The target is a cupin type-2 domain-containing protein from Ensifer, possibly just one domain of the full protein.

Target sequence: MPHDNEAWVTHASTVQFDQPIEGRWQSHDLLEFNGNKVRYRIMQDAEAGWHVHDGSDEFFIVLSGELEIDVREGGSEGIVTRYTLQSGDMIAVHPNTEHRARCRGRVTLLVMDAIGHLG

Starting binder, a 90-residue minibinder: VSREVVLSAVRILSRADRRIRRELRPIFENFLALARNGGKIDPMDRDGIGANLRDAALEVADPSEADRVEQFDDFSSADLAEFFRLFYSQ

The two are predicted to dock like this:
């Protein structure tokens, strides 16, 4: 039907990704809105090292499992604050805040950040 | 990482059997999907894909290659693109 190809909405689902993943880490771009990219991420006994975004927020919401987000100020000598997020918990990491992520077991989450940060 | 590290990843993973090669295909397809709009991917996803390659390589590598394989976590987006280009062009 011609109307089925109209770009009036963009919709997505995470359920097609409910399979076990190969490796520890998988991400899927789901859709874009208001200059943000919405990404579904699956982690299994995984971690990512310290990262920082210098012009945009990064938003995380946990859909299932438990995710640790560490934040720090002042570089490697700074005090680390840990946020342990369960299903339904969310965090916005504001610009210039170093953060890292870790999980034990399986975690699923949505991540949103600005498209213009070249990522 | 240096080009030497990328080439070593190609050599090590070229020794993989059919089972491991089948496991690599979804990792490659995930990289392509993430990189399709200009080649840059989110730094955390870059690190995660690198860790997937490291894990696969550890199943193939000799113990003497372990220190080299640990460097695969440090691949940039360009390093990943070059690795996959070389690995699947053979």
């Amino acid at each position: 039907m011609p109307h089925d190809n109209e770009a009036w909405v963009t919709h997505a689902s995470t359920v097609q990704f409910d399979q076990p993943i190969e490796g520890r880490w998988q991400s899927h771009d789901l859709l874009e809105f208001n200059g943000n990219k919405v990404r579904y991420r699956i982690m299994q006994d995984a971690e990512a090292g310290w990262h920082v975004h210098d012009g945009s927020d990064e938003f995380f919401i946990v859909l299932s499992g438990e995710l640790e987000i560490d934040v720090r100020e002042g570089g490697s000598e700074g005090i680390v604050t840990r946020y342990t997020l369960q299903s339904g918990d969310m965090i916005a990491v504001h610009p210039n805040t170093e953060h890292r992520a870790r999980c034990r077991g399986r975690v699923t989450l949505l991540v949103m950040d600005a498209i213009g940060h070249l990522g | 990482v240096s080009r030497e590290v990328v080439l070593s990843a190609v050599r090590i993973l070229s020794r993989a059997d059919r089972r491991i090669r089948r496991e690599l295909r979804p990792i490659f397809e995930n990289f392509l999907a993430l990189a399709r709009n200009g080649g840059k991917i989110d730094p955390m996803d870059r690190d995660g894909i690198g860790a997937n390659l490291r894990d696969a390589a550890l199943e193939v590598a000799d113990p003497s290659e372990a220190d080299r394989v640990e460097q695969f976590d440090d691949f940039s987006s360009a390093d990943l693109a070059e690795f996959f280009r070389l690995f699947y062009s053979q």

The binder sits with its second and third helices against the target's strands and adjoining loops. From helix 2, Asn30 and Leu34 meet the strand carrying target Gln26 and Ser27. Binder Asp42, in the connecting loop, and Asp45, in helix 3, form salt bridges with target Arg39 and Arg41, while binder Met44 nestles among target Trp25, Ala48, His51 and Arg100. Farther along helix 3, Asn52 hydrogen-bonds to the backbone of target Arg24 and Trp25, and binder Asp55 pairs with that arginine.

All structures and binding effects here are model predictions, so experiments might show something different. Each step makes one or more swaps in the binder and is compared with the reference, the best design up to that point.

## Step 1: position 34

Leu34Glu, in helix 2, is strongly disfavored by the calculation. The leucine rests against target Ser27, but the variant cannot be placed reliably, so its contacts are unknown. A carboxylate may be costly to bury here, particularly near target Asp29.

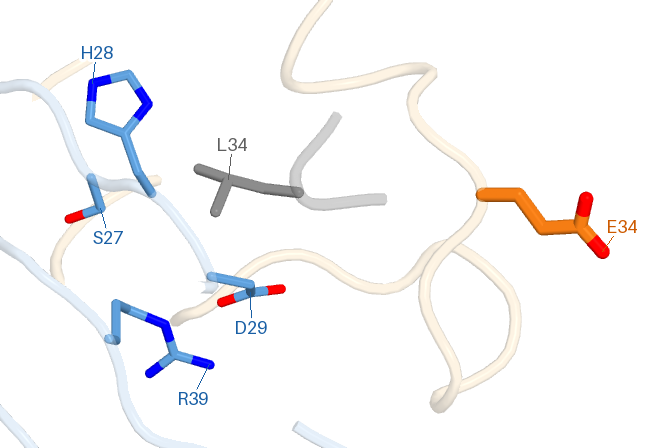
Leu34Glu laid onto the reference pose near target Ser27, His28, Asp29 and Arg39, with the old side chain gray, the new one orange and target residues blue. Throughout, dashed lines are the polar contacts of just the one model drawn; the text follows the consensus of the predictions, so the two can differ.

## Step 2: position 30

With Asn30Gln, predicted binding is essentially unchanged. Both amides lie against target Gln26 and hydrogen-bond to the backbone of Ser27, so this spot on helix 2 seems to accept either length. The reference keeps its asparagine.

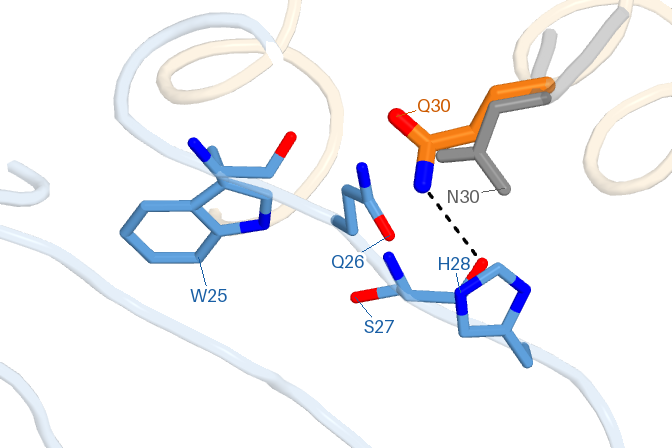
Asn30Gln beside target Trp25, Gln26, Ser27 and His28.

## Step 3: position 27

Ile27Leu, also in helix 2, is expected to reduce affinity. The isoleucine only grazes target Glu22, and the leucine only grazes target Trp25. Elsewhere, binder Met44 loses target Ala48, and binder Asn52 loses its hydrogen bond to the Trp25 backbone. The altered branching may nudge helix 3 out of place, despite some new contacts.

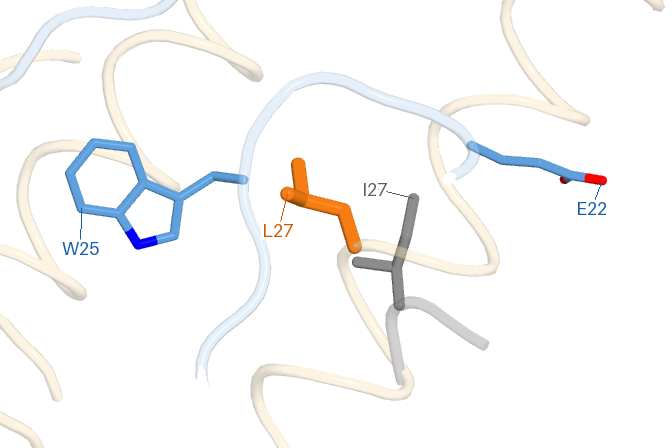
Ile27Leu with target Glu22 and Trp25.

## Step 4: positions 44, 47 and 52

Met44Leu/Asp47Thr/Asn52Tyr comes out far behind in the prediction. No dependable complex emerges. The swaps replace the pocket-filling methionine, an aspartate bonded to target His51, and the amide that holds the target backbone at Arg24 and Trp25. Any of these helix 3 changes could be responsible.

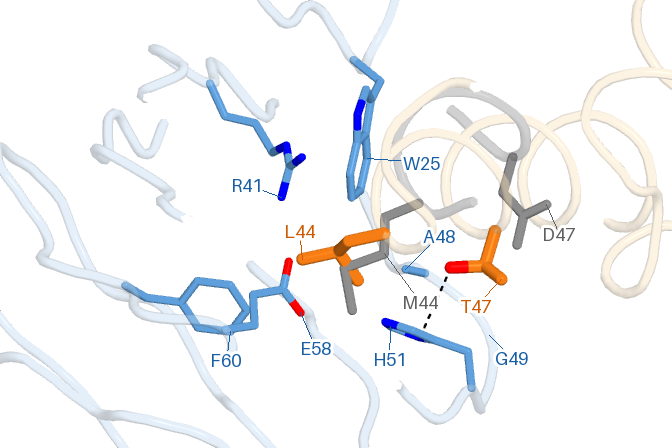
Met44Leu and Asp47Thr among target Trp25, Arg41, Ala48, Gly49, His51, Glu58 and Phe60.

## Step 5: position 34

For Leu34Ala, the predicted effect is strongly negative. Again the binder finds no clear placement. Alanine adds no charge and suits a helix, so the likely problem is loss of the leucine's nonpolar bulk against target Ser27.

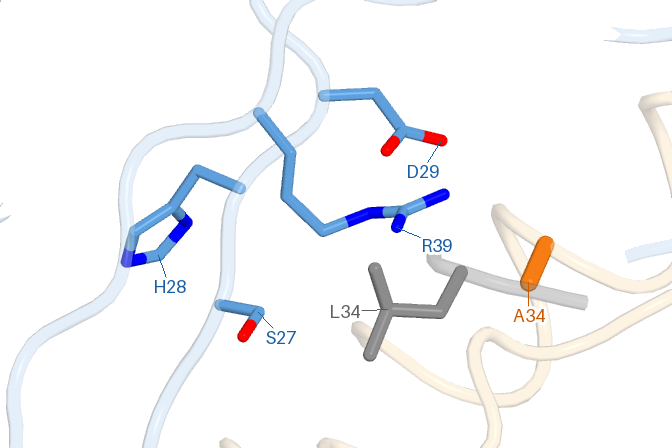
Leu34Ala overlaid on the reference pose, with target Ser27, His28, Asp29 and Arg39.

## Step 6: positions 34, 44 and 54

The calculation heavily disfavors Leu34Tyr/Met44Tyr/Arg54Glu. It yields no trustworthy arrangement to inspect. Glutamate at 54 could in principle relieve repulsion from target Arg24, but rigid rings also replace the leucine over target Ser27 and the flexible methionine beside Trp25. Crowding is plausible, though the effects cannot be separated.

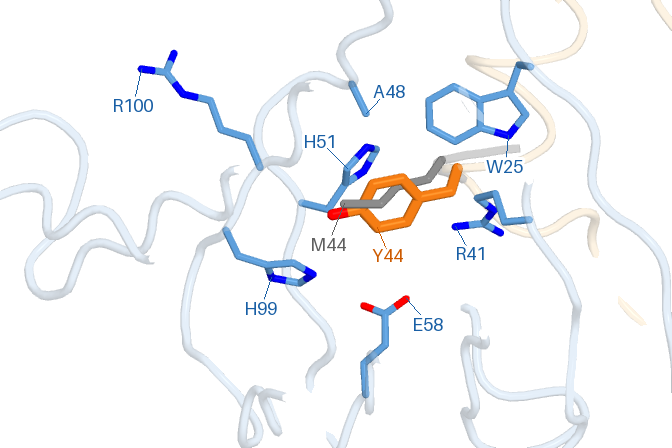
Met44Tyr amid target Trp25, Arg41, Ala48, His51, Glu58, His99 and Arg100.

## Step 7: position 47

Asp47Glu, in helix 3, is expected to enhance affinity. The aspartate touches and hydrogen-bonds to target His51, whereas the glutamate lies against target Ala48 and bonds to the backbone of Gly49. The extra methylene probably lets the same charge reach a better partner. This variant becomes the reference.

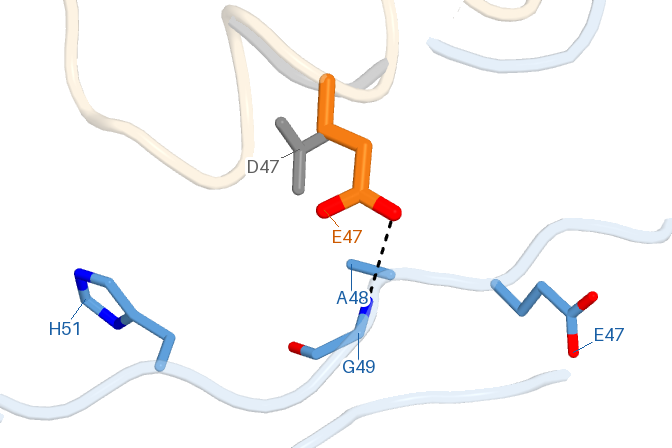
Asp47Glu with target Glu47, Ala48, Gly49 and His51.

## Step 8: positions 30, 47 and 48

With Asn30Val/Glu47Asp/Gly48Lys, predicted binding is sharply reduced. The model cannot settle on a complex. Valine lacks the amide that bonds to the target Ser27 backbone, aspartate undoes the previous gain, and lysine puts a long cation where glycine just brushes target Trp25. Since the starting design docks with aspartate, the other swaps are likelier causes of the uncertain placement.

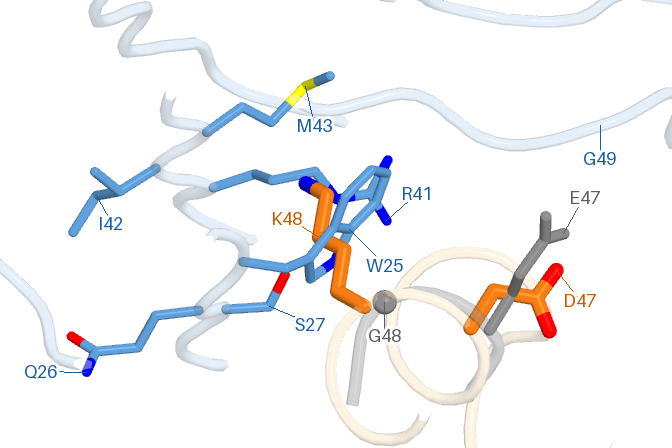
Glu47Asp and Gly48Lys laid onto the reference pose, with target Trp25, Gln26, Ser27, Arg41, Ile42, Met43 and Gly49.

## Step 9: position 62

Asp62Gly makes no appreciable difference to predicted binding. Neither residue at this loop position keeps a lasting contact with the target, which fits the outcome. The swap is not carried forward.

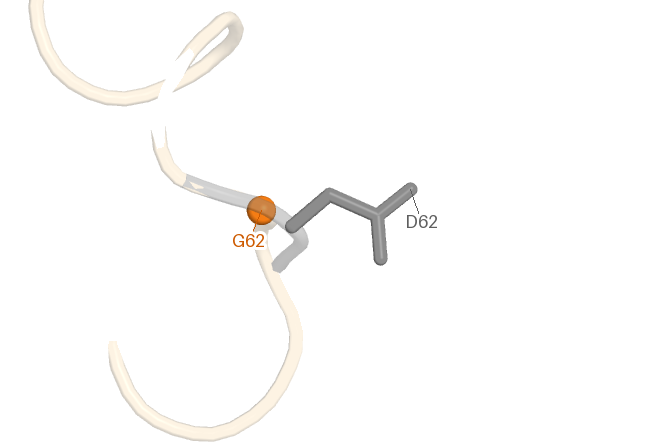
Asp62Gly, with no target residue close enough to draw.

## Step 10: position 45

Asp45Trp is expected to reduce affinity greatly. The aspartate hydrogen-bonds to target Trp25 and Ser27 and bridges Arg39 and Arg41. A bulky, neutral indole cannot reproduce that network, which probably explains why the variant has no well-defined binding mode.

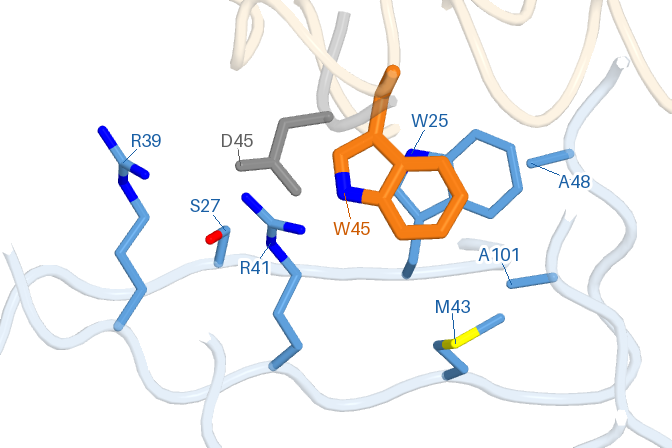
Asp45Trp among target Trp25, Ser27, Arg39, Arg41, Met43, Ala48 and Ala101.

## Step 11: position 34

Leu34Asn falls far behind the reference in the prediction. This time the binder docks, and the asparagine keeps the contact with target Ser27 while adding a hydrogen bond to its backbone. The contacts alone do not explain the loss. Together with the glutamate and alanine results, it suggests that the site needs leucine's nonpolar shape.

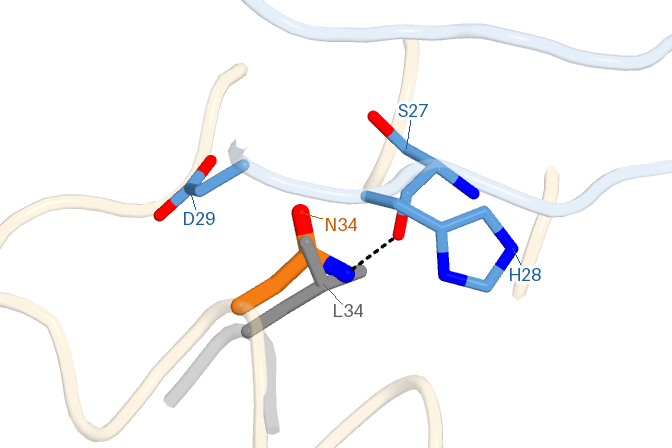
Leu34Asn beside target Ser27, His28 and Asp29.

## Step 12: position 43

Pro43Ala leaves predicted binding about where it was. At the start of helix 3, proline leans on target His51, while alanine touches the target's terminal Gly119. One modest contact seems to substitute for another, and proline stays.

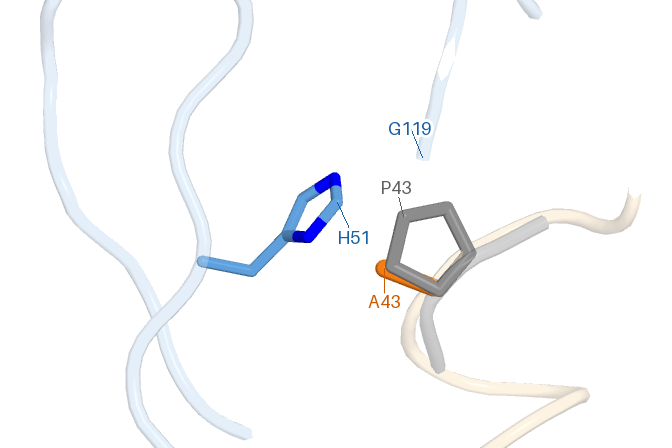
Pro43Ala with target His51 and Gly119.

## Step 13: positions 26, 48 and 55

The predicted effect of Pro26His/Gly48Leu/Asp55Glu is negative. Histidine keeps the proline's contact with target Glu22. Leucine reaches target Trp25, Met43, Glu47 and Ala48, but binder Met44 loses Trp25, perhaps displaced by the added bulk. Binder Glu55 still touches target Arg24, yet lacks the aspartate's salt bridge and approaches the like charge of target Glu47. No single swap can be blamed.

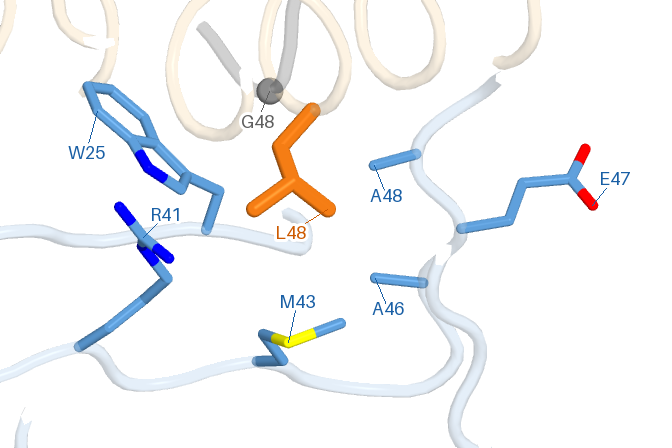
Gly48Leu with target Trp25, Arg41, Met43, Ala46, Glu47 and Ala48.

## Step 14: position 47

Glu47Ser is strongly disfavored in the calculation. Serine retains both the contact with target Ala48 and the bond to the Gly49 backbone, so these alone cannot account for glutamate's advantage. Binder Met44 shifts away from target His99 toward Arg41 and Phe60. Glutamate's length and charge may help set how helix 3 sits.

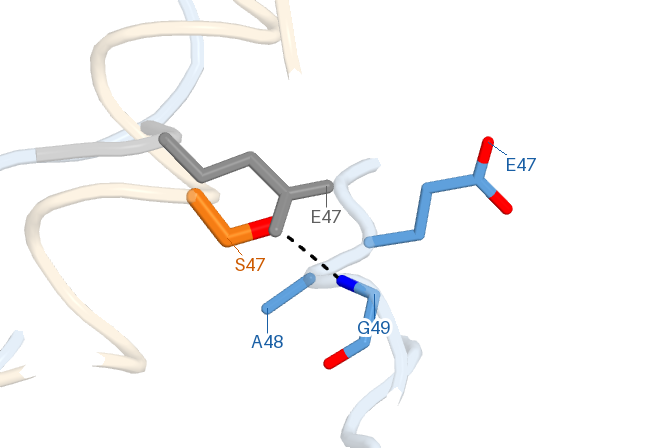
Glu47Ser in the binder, facing target Glu47, Ala48 and Gly49.

## Step 15: position 47

Predicted binding drops steeply with Glu47His. The ring touches target Ala48 and His51 but loses the bond to Gly49. Binder Met44 again moves toward target Arg41 and Phe60, here giving up Ala48. Among the single swaps at this position, the predictions point to a need for both reach and negative charge.

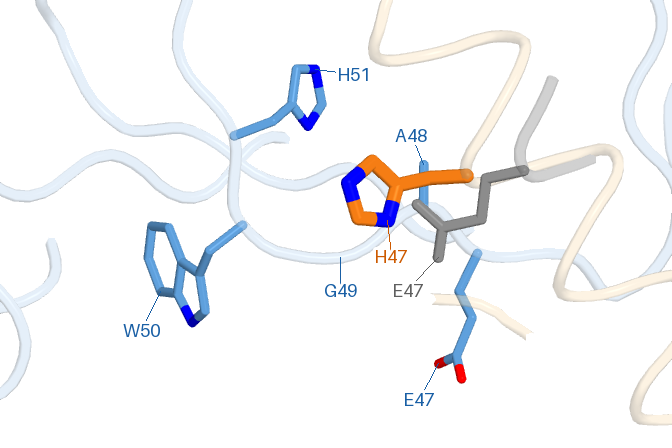
Glu47His in the binder, near target Glu47, Ala48, Gly49, Trp50 and His51.

## Step 16: position 51

Ala51Met, in helix 3, is favored by the calculation. Alanine has no consistent target contact, while methionine extends to target Arg24, Trp25 and Ala48. Its flexible, nonpolar chain likely covers exposed surface around the indole, outweighing the lost contact between binder Pro43 and target His51. Met51 joins Glu47 in the new reference.

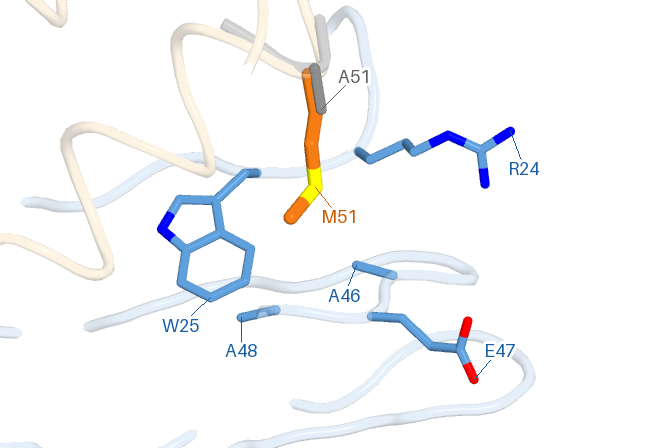
Ala51Met with target Arg24, Trp25, Ala46, Glu47 and Ala48.

## Step 17: position 43

For Pro43Ser, the predicted effect is neutral. The proline now only skims target His51, whereas serine hydrogen-bonds to it and also touches Gly119. However, binder Asp42 loses its salt bridge to target Arg39, possibly cancelling the gain. The reference retains proline.

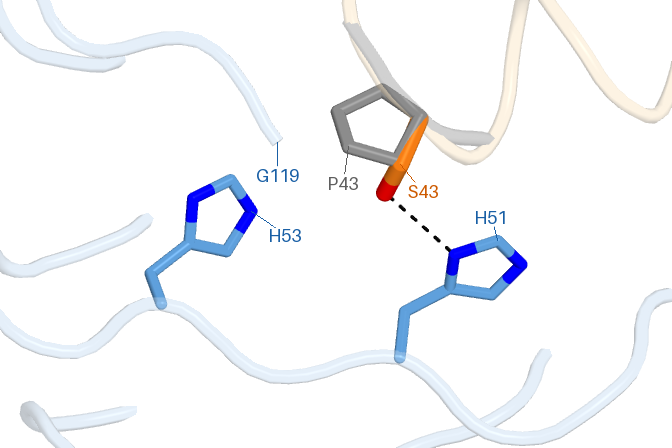
Pro43Ser near target His51, His53 and Gly119.

## Step 18: position 45

Asp45Gln comes out far behind in the prediction. As with tryptophan, no reliable complex forms. Glutamine can still hydrogen-bond, but it is longer and cannot make salt bridges with target Arg39 and Arg41. Both results suggest that this site calls for a compact anion.

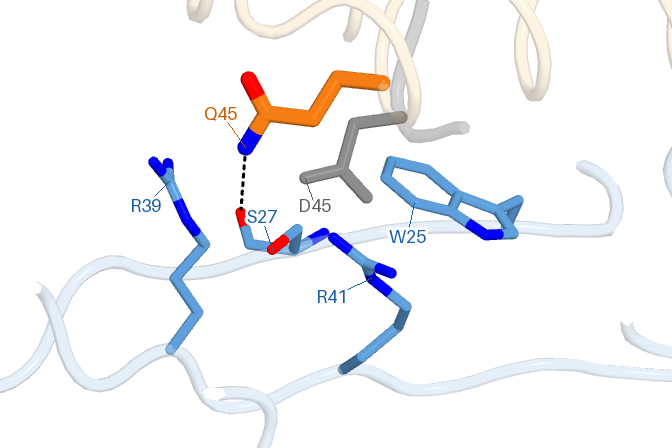
Asp45Gln with target Trp25, Ser27, Arg39 and Arg41.

## Step 19: positions 30, 46 and 49

With Asn30Gln/Arg46Ala/Ile49Phe, predicted binding is improved. Gln30 keeps the asparagine's contacts and adds target His28. Alanine at 46 gives up only a glancing touch on target His51. Phenylalanine at 49 lies across target Trp25, Gln26 and Ser27, where isoleucine had no steady contact. Binder Leu34 also gains target Asp29, Arg39 and a backbone hydrogen bond with Lys37.

The aromatic ring is an attractive explanation, since Asn30Gln alone was neutral earlier, but neither of the other swaps is tested separately. All three are carried forward.

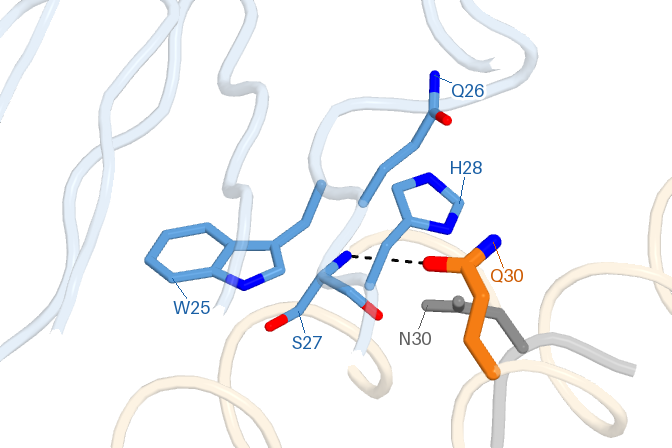
Asn30Gln against target Trp25, Gln26, Ser27 and His28.

## The resulting design

The best design overall carries Asn30Gln/Arg46Ala/Asp47Glu/Ile49Phe/Ala51Met. It comes out far ahead of the start in the prediction, with a confidently modelled interface.

Final sequence: VSREVVLSAVRILSRADRRIRRELRPIFEQFLALARNGGKIDPMDAEGFGMNLRDAALEVADPSEADRVEQFDDFSSADLAEFFRLFYSQ

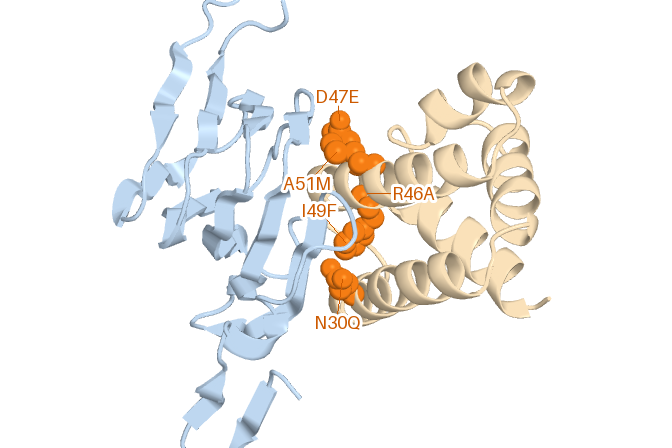
The whole final complex, with the target pale blue, the binder pale orange and side chains that differ from the start as orange spheres.

## What this target wants

The predictions favor a short carboxylate at binder position 45, bridging target Arg39 and Arg41 alongside binder Asp42. They favor leucine at 34 over the target's Ser27 strand, and glutamate at 47 reaching target Ala48 and Gly49.

Around target Trp25, they favor nonpolar cover from binder Met44, Met51 and Phe49, although only Met51 is tested alone. An amide of either length serves at 30. Binder Asn52 and Asp55 hold the target's Arg24 loop in the final model, but their individual importance is untested. Position 43 accepts small alternatives, and 62 tolerates glycine.

The calculations argue against neutral replacements at 45, small or polar residues at 34, serine or histidine at 47, and leucine at 27. Replacing Met44 or enlarging Gly48 also warrants caution, though that evidence comes only from combined swaps. An added contact is not enough by itself, and seems to help most where it fills unused space while leaving the existing anchors seated.